# A nanobody against profilin

Target, the actin-binding protein profilin: MSWDSYIDNLLAQAKDATGNCHADKACIIGLDGGAPWTSAGHACAVKLQPEECTKIANCFKNKDFTSFMSSGIHAEGEKYQFLREEDGKLVLGKKKDHGAITIQASKTALVIGHTKEGGQQGNTNKAVAVIAEYLESLGM

Starting nanobody (VHH): EVQLVESGGGLVQPGRSLTLSCAASGFSITSFVMGWYRQAPGKQRELVAAIDGDVIIYADSVKGRFTISRDNAKNSIYLQMNSLRPEDTALYYCAAYDGRILKSYWGQGTQVTVSS

Structure prediction before any mutation:
Amino acid sequence: MSWDSYIDNLLAQAKDATGNCHADKACIIGLDGGAPWTSAGHACAVKLQPEECTKIANCFKNKDFTSFMSSGIHAEGEKYQFLREEDGKLVLGKKKDHGAITIQASKTALVIGHTKEGGQQGNTNKAVAVIAEYLESLGM
Amino acid sequence: EVQLVESGGGLVQPGRSLTLSCAASGFSITSFVMGWYRQAPGKQRELVAAIDGDVIIYADSVKGRFTISRDNAKNSIYLQMNSLRPEDTALYYCAAYDGRILKSYWGQGTQVTVSS
């Protein structure tokens, strides 16, 4: 799956100047219906359950993040506490002792990065933005 | 060296069909996300369709009318365009995306003109 190379690139972008990588997993799903673009078979894939894909995609498609605020962001069977939303395109969440989740939309996709425990979500946010903005520049 | 060569464009009447082809060389299409774009006069280039394995994306304006496909043995992708409309008139480009380095490659384009 050629989309899986974007997981590798995202993780490389999340390294700081000392070579410490702050993100450990990523995936890309389609904005319309949440269909996976990256495979679950990649060693560093965020492995969303089908209902998690659909839920995340619907919230972004409708720009309605109320359920994230009330019920959290569900990924890989874990519940992340909603931190904030920006411009209908970026959602941040965290879970104590489990790291953080960053979701950013392009025109047709949702780029999702997971910050490992002890990592800095800001580095993951930058990496996710690089990928999402690249896809946006391609009309995706 | 990555090269993409489009063919199959032409002048067709509204409601008719046309098949575009893109022959790739210097890489395997199975290693890249492949796509079709179009640019009408005075407009920005827009995505028409993209394919990577079973993951297929279409622009809303072409859903149900256009079909992207690939032939790995010929290292080629295709765009079947049915029910063509005058607003489909554009220069159509083949594209390849290398996610390892976030680089895109483009062909020279093939002109499709839909006119009475």
């Amino acid at each position: 799956m050629s989309w899986d190379s974007y997981i590798d690139n995202l993780l490389a972008q999340a390294k700081d100047a000392t070579g410490n990588c702050h993100a450990d997993k990523a995936c890309i799903i389609g904005l319309d219906g949440g269909a996976p673009w990256t495979s679950a078979g990649h060693a560093c894939a965020v492995k969303l359950q089908p209902e998690e894909c659909t839920k995340i995609a619907n919230c972004f498609k409708n720009k309605d993040f109320t359920s994230f605020m009330s019920s959290g962001i569900h990924a890989e069977g874990e519940k992340y506490q909603f931190l904030r939303e920006e411009d209908g395109k970026l959602v941040l969440g965290k879970k104590k002792d489990h790291g953080a989740i960053t979701i950013q939309a392009s025109k047709t996709a949702l780029v999702i990065g997971h910050t490992k425990e002890g990592g800095q979500q800001g580095n993951t946010n930058k990496a996710v933005a690089v990928i999402a903005e690249y896809l946006e520049s391609l009309g995706m | 060296e990555v090269q993409l060569v489009e063919s199959g464009g032409g002048l067709v009447q509204p409601g008719r069909s046309l098949t575009l082809s893109c022959a790739a060389s210097g890489f395997s299409i199975t290693s890249f996300v492949m796509g079709w774009y179009r640019q009408a006069p005075g407009k920005q280039r827009e995505l028409v369709a993209a394919i990577d394995g079973d993951v297929i994306i279409y622009a809303d304006s072409v859903k149900g009318r256009f079909t992207i496909s690939r032939d790995n043995a010929k290292n080629s992708i295709y765009l079947q365009m049915n029910s063509l409309r005058p607003e489909d008139t554009a220069l159509y480009y083949c594209a390849a995306y290398d996610g390892r380095i976030l680089k895109s490659y483009w062909g020279q384009g093939t002109q499709v003109t839909v006119s009475s």

Residues are numbered sequentially along each chain, without an antibody numbering scheme. Nothing here is measured: structures and outcomes alike are computed predictions.

The site spans profilin's two ends, their helices and the loop carrying Trp37. The nanobody's CDR1 and CDR2 loops meet target Ser2 and Trp3, while CDR3 sets Leu102 against both helices and Tyr97 against target Leu138 and Met140. Each candidate makes one replacement in the template, the best nanobody so far.

## Profilin's N-terminus and helices

Where does Asp52Gly, in CDR2, land relative to the starting template?

Result: Above it in predicted binding, so it becomes the template. Asp52 lies against target Ser2 and Trp3 and hydrogen-bonds to both. Glycine bonds to Trp3 through its backbone, and binder Gly53 gains a backbone bond to Ser2 as CDR1 residues 30 to 32 lose theirs. Removing the side chain may let CDR2 settle closer without burying a charge.

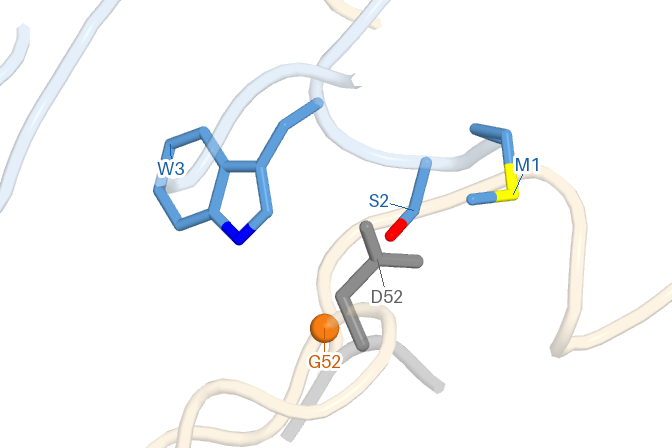
Asp52Gly, with the old residue in gray, the new in orange and target Met1, Ser2 and Trp3 in blue. Each close-up shows one of several predicted models, with close polar atoms joined by dashes; the description keeps to bonds found in a majority of the models.

Does Leu102Tyr, in CDR3, give profilin a stronger partner than the template?

Result: No, a far weaker one is predicted. Tyrosine keeps leucine's contacts with target Tyr6, Asn9, Ile131 and Tyr134, reaches Val130 and hydrogen-bonds to Asn9. Despite these additions, its larger, more polar ring may fit poorly between the helices.

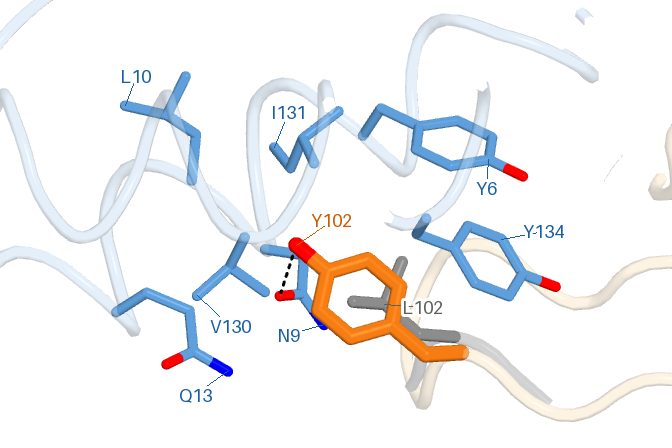
Leu102Tyr among target Tyr6, Asn9, Val130, Ile131 and Tyr134.

Does Phe32Ile, in CDR1, compromise binding?

Result: No, it is predicted to match the template, which stays unchanged. Both residues only graze target Ser2, so the ring seems to contribute little.

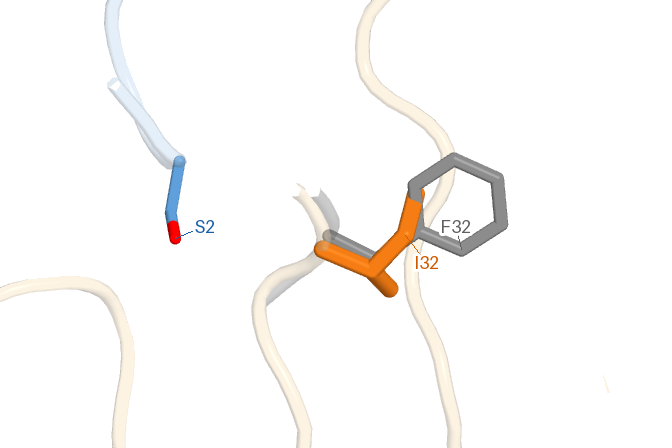
Phe32Ile beside target Ser2.

Where does Gly52Arg land relative to the template?

Result: Far below it, by prediction. Arginine rests against target Met1, Ser2 and Trp3, but the backbone hydrogen bonds from binder positions 52 and 53 disappear. Its bulk probably holds CDR2 away from profilin.

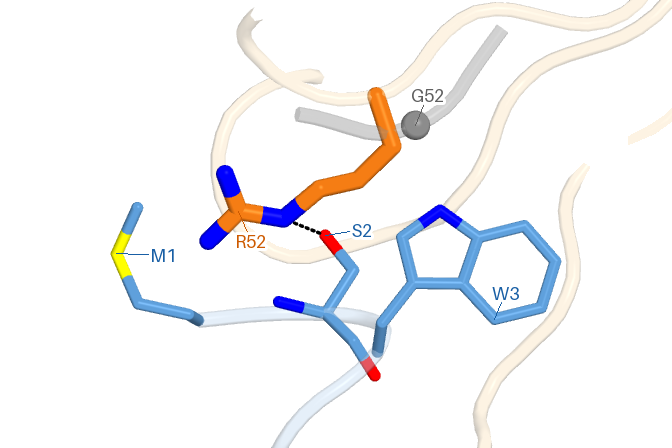
Gly52Arg with target Met1, Ser2 and Trp3.

## The binder's CDR3 and CDR1

Does Tyr97Phe, in CDR3, make a stronger partner for profilin?

Result: Yes, a stronger one is predicted, and the template now carries Gly52 and Phe97. Either ring sits against target Leu138 and Met140, so the contacts alone do not explain the gain. Losing the polar hydroxyl plausibly suits these hydrophobic neighbors.

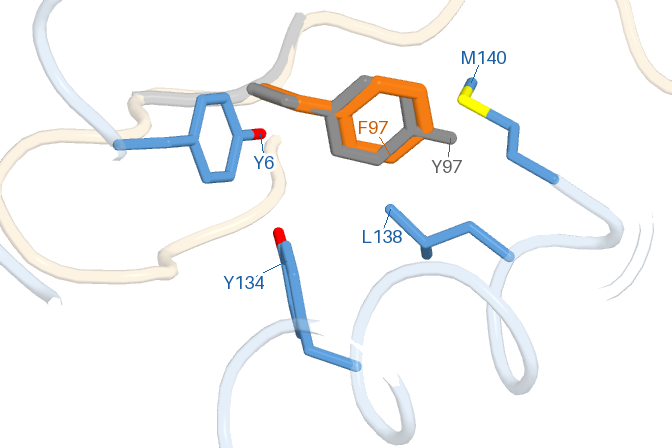
Tyr97Phe with target Tyr6, Tyr134, Leu138 and Met140.

Does Phe32Tyr compromise binding relative to this template?

Result: No, modelled binding is about the same, and Phe32 stays. With or without a hydroxyl, the ring only brushes target Ser2.

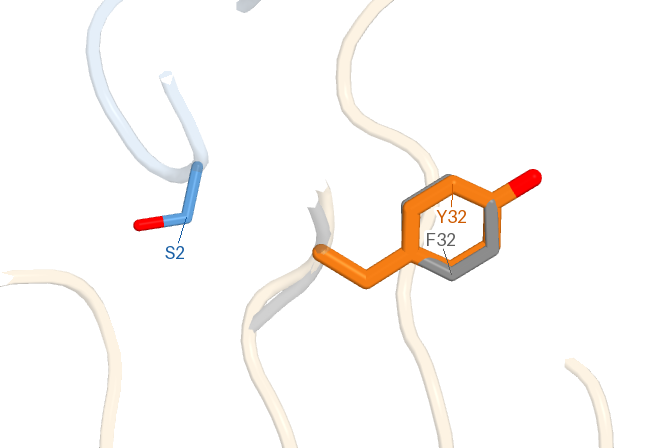
Phe32Tyr beside target Ser2.

Where does the Arg100Gln candidate, altered in CDR3, land?

Result: On par with the template in predicted binding, so Arg100 remains. Both residues touch target Ser5 and hydrogen-bond to Asn9 through their own backbone. Glutamine also bonds to target Asp8, without evident benefit, perhaps because water competes for such polar groups.

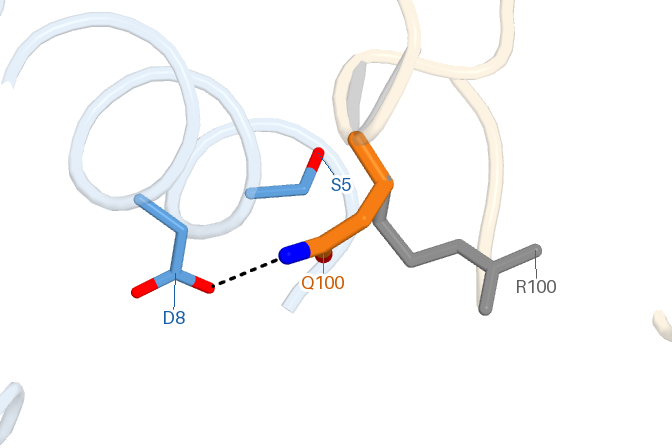
Arg100Gln with target Ser5 and Asp8.

Does Ile101Thr, next along CDR3, give profilin a stronger partner?

Result: No, an equivalent one is expected, and the template stands. Isoleucine and the more polar threonine both scarcely reach target Asn9, suggesting that hydrophobicity matters little here.

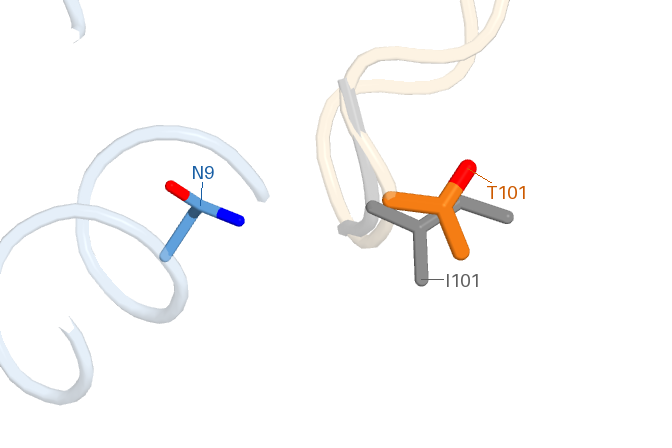
Ile101Thr beside target Asn9.

## The binder's CDR2 and CDR3

Does Val55Trp, in CDR2, compromise binding?

Result: Yes, predicted binding is weaker. Valine nestles against target Trp3 and Trp37. Tryptophan keeps Trp37, reaches target Ala35 and Pro36 and hydrogen-bonds to the Pro36 backbone, but gives up Trp3. The new loop contacts apparently cannot make up for that hydrophobic packing.

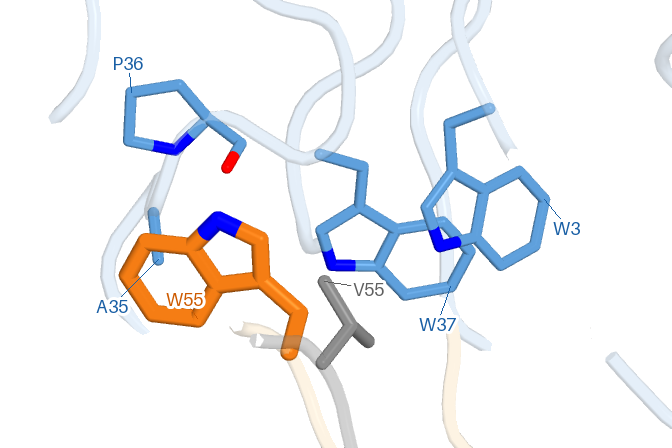
Val55Trp with target Trp3, Ala35, Pro36 and Trp37.

Where does Gly99Arg, in CDR3, land relative to the template?

Result: Far below it in the prediction. Glycine only skims target Ser5, Tyr6 and Asn9. Arginine presses against target Ser2, Ser5 and Tyr6, hydrogen-bonding to Ser5 and the Met1 backbone. Accommodating so long a side chain may cost more than these contacts return.

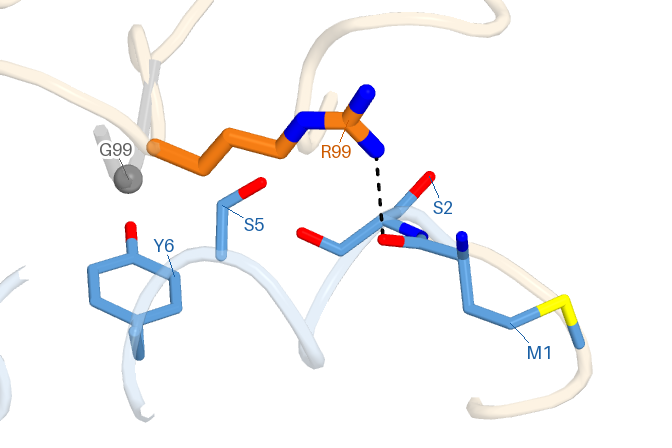
Gly99Arg with target Met1, Ser2, Ser5 and Tyr6.

Does Gly99Glu offer profilin a stronger partner than the template?

Result: No, a much weaker one is predicted. Glutamate makes fuller contact than glycine with target Ser5 and Tyr6, and its backbone bonds to Asn9. Contacts shift elsewhere too, with binder Gly53 losing its bond to target Ser2. Since both charges fare badly, size or backbone geometry is the likelier cause.

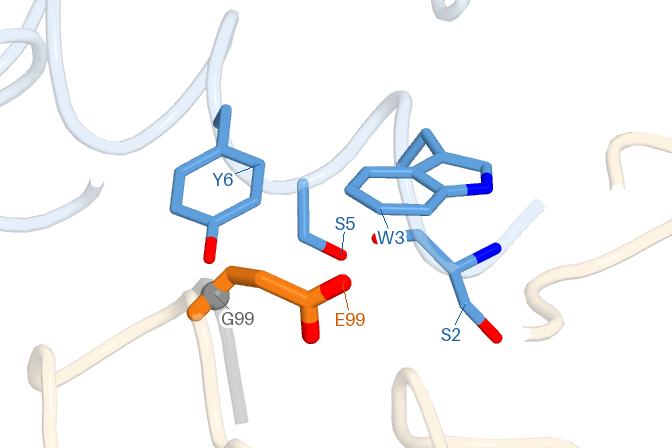
Gly99Glu with target Ser2, Trp3, Ser5 and Tyr6.

Does Gly99Trp compromise binding?

Result: Yes, severely, as modelled. Unlike glycine, tryptophan spreads across target Trp3, Ser5, Tyr6, Tyr134 and Leu138. Meanwhile binder Tyr37 loses its packing against Leu138, and binder Gly53 its bond to Ser2. The ring may act as a wedge between the proteins.

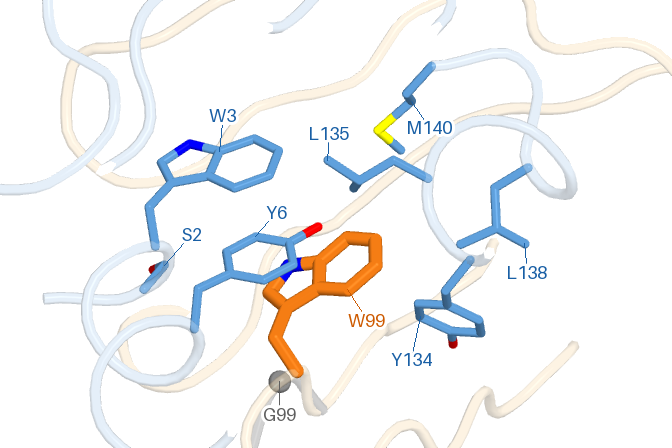
Gly99Trp among target Trp3, Tyr6, Tyr134 and Leu138.

## Along profilin from Met1 to Asn9

Where does Arg100Asn land relative to the template?

Result: Level with it by prediction, so Arg100 is kept. Asparagine loses arginine's contact with target Ser5 but retains the backbone bond to Asn9, which seems indifferent to the side chains tried.

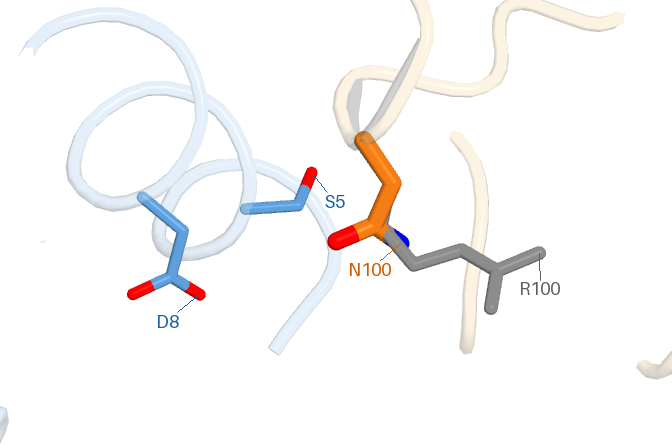
Arg100Asn with target Ser5 and Asp8.

Does Gly52Tyr give profilin a stronger partner?

Result: No, a far weaker one is expected. Tyrosine covers target Met1, Ser2 and Trp3 and bonds to the backbone of Met1 and Ser2. As with arginine, however, binder positions 52 and 53 lose their own backbone bonds, again suggesting crowding.

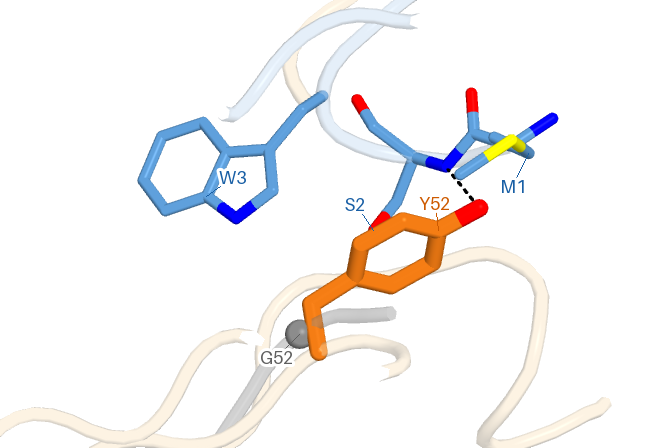
Gly52Tyr with target Met1, Ser2 and Trp3.

Does Ile101Ser compromise binding?

Result: No, computed binding matches the template, which keeps Ile101. Serine, like isoleucine, hardly meets target Asn9. A new contact between framework Leu47 and target Gly139 brings no apparent advantage.

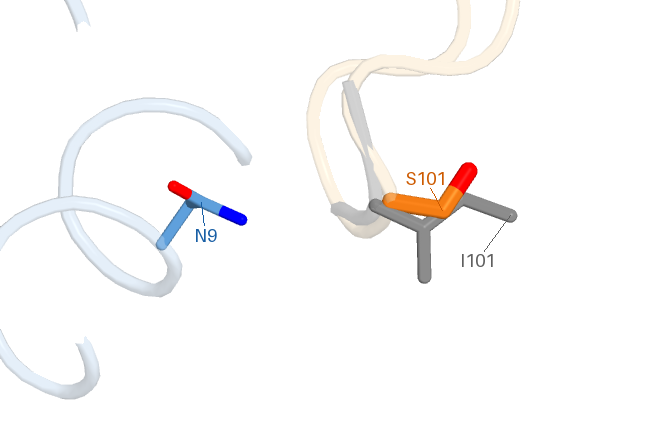
Ile101Ser beside target Asn9.

Where does Phe32Asn land relative to the template?

Result: On par in the prediction, so Phe32 stays. Where phenylalanine only grazes target Ser2, asparagine bonds to it through the backbone, as does binder Thr30. These CDR1 bonds appear to add little.

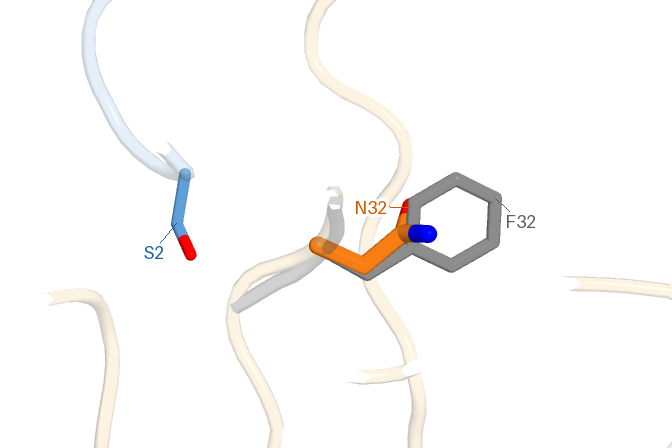
Phe32Asn beside target Ser2.

## The whole interface

The best design carries Asp52Gly and Tyr97Phe. It is predicted to bind far better than the start, with a confidently modelled interface.

Its sequence: EVQLVESGGGLVQPGRSLTLSCAASGFSITSFVMGWYRQAPGKQRELVAAIGGDVIIYADSVKGRFTISRDNAKNSIYLQMNSLRPEDTALYYCAAFDGRILKSYWGQGTQVTVSS

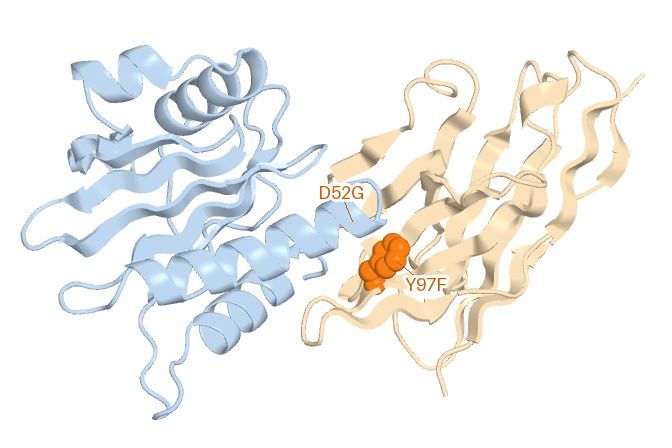
The final complex, with profilin in pale blue, the nanobody in pale orange and the replacements Asp52Gly and Tyr97Phe as orange spheres.

What does profilin want from a binder?

The predictions favor hydrophobic side chains of fitting size: Phe97 against target Leu138 and Met140, Leu102 between the helices, and Val55 against target Trp3 and Trp37. Binder Val33, Tyr37 and Ile57 also make contact, though no candidate varies them.

They also favor glycine at binder positions 52 and 99, with backbone hydrogen bonds from Gly52, Gly53 and Arg100 to target Trp3, Ser2 and Asn9, respectively. Binder positions 32, 100 and 101 tolerate every replacement tried, without gain. The replacements to avoid, by these predictions, are bulky or charged residues at 52 and 99, tryptophan at 55 and tyrosine at 102, even when they add contacts.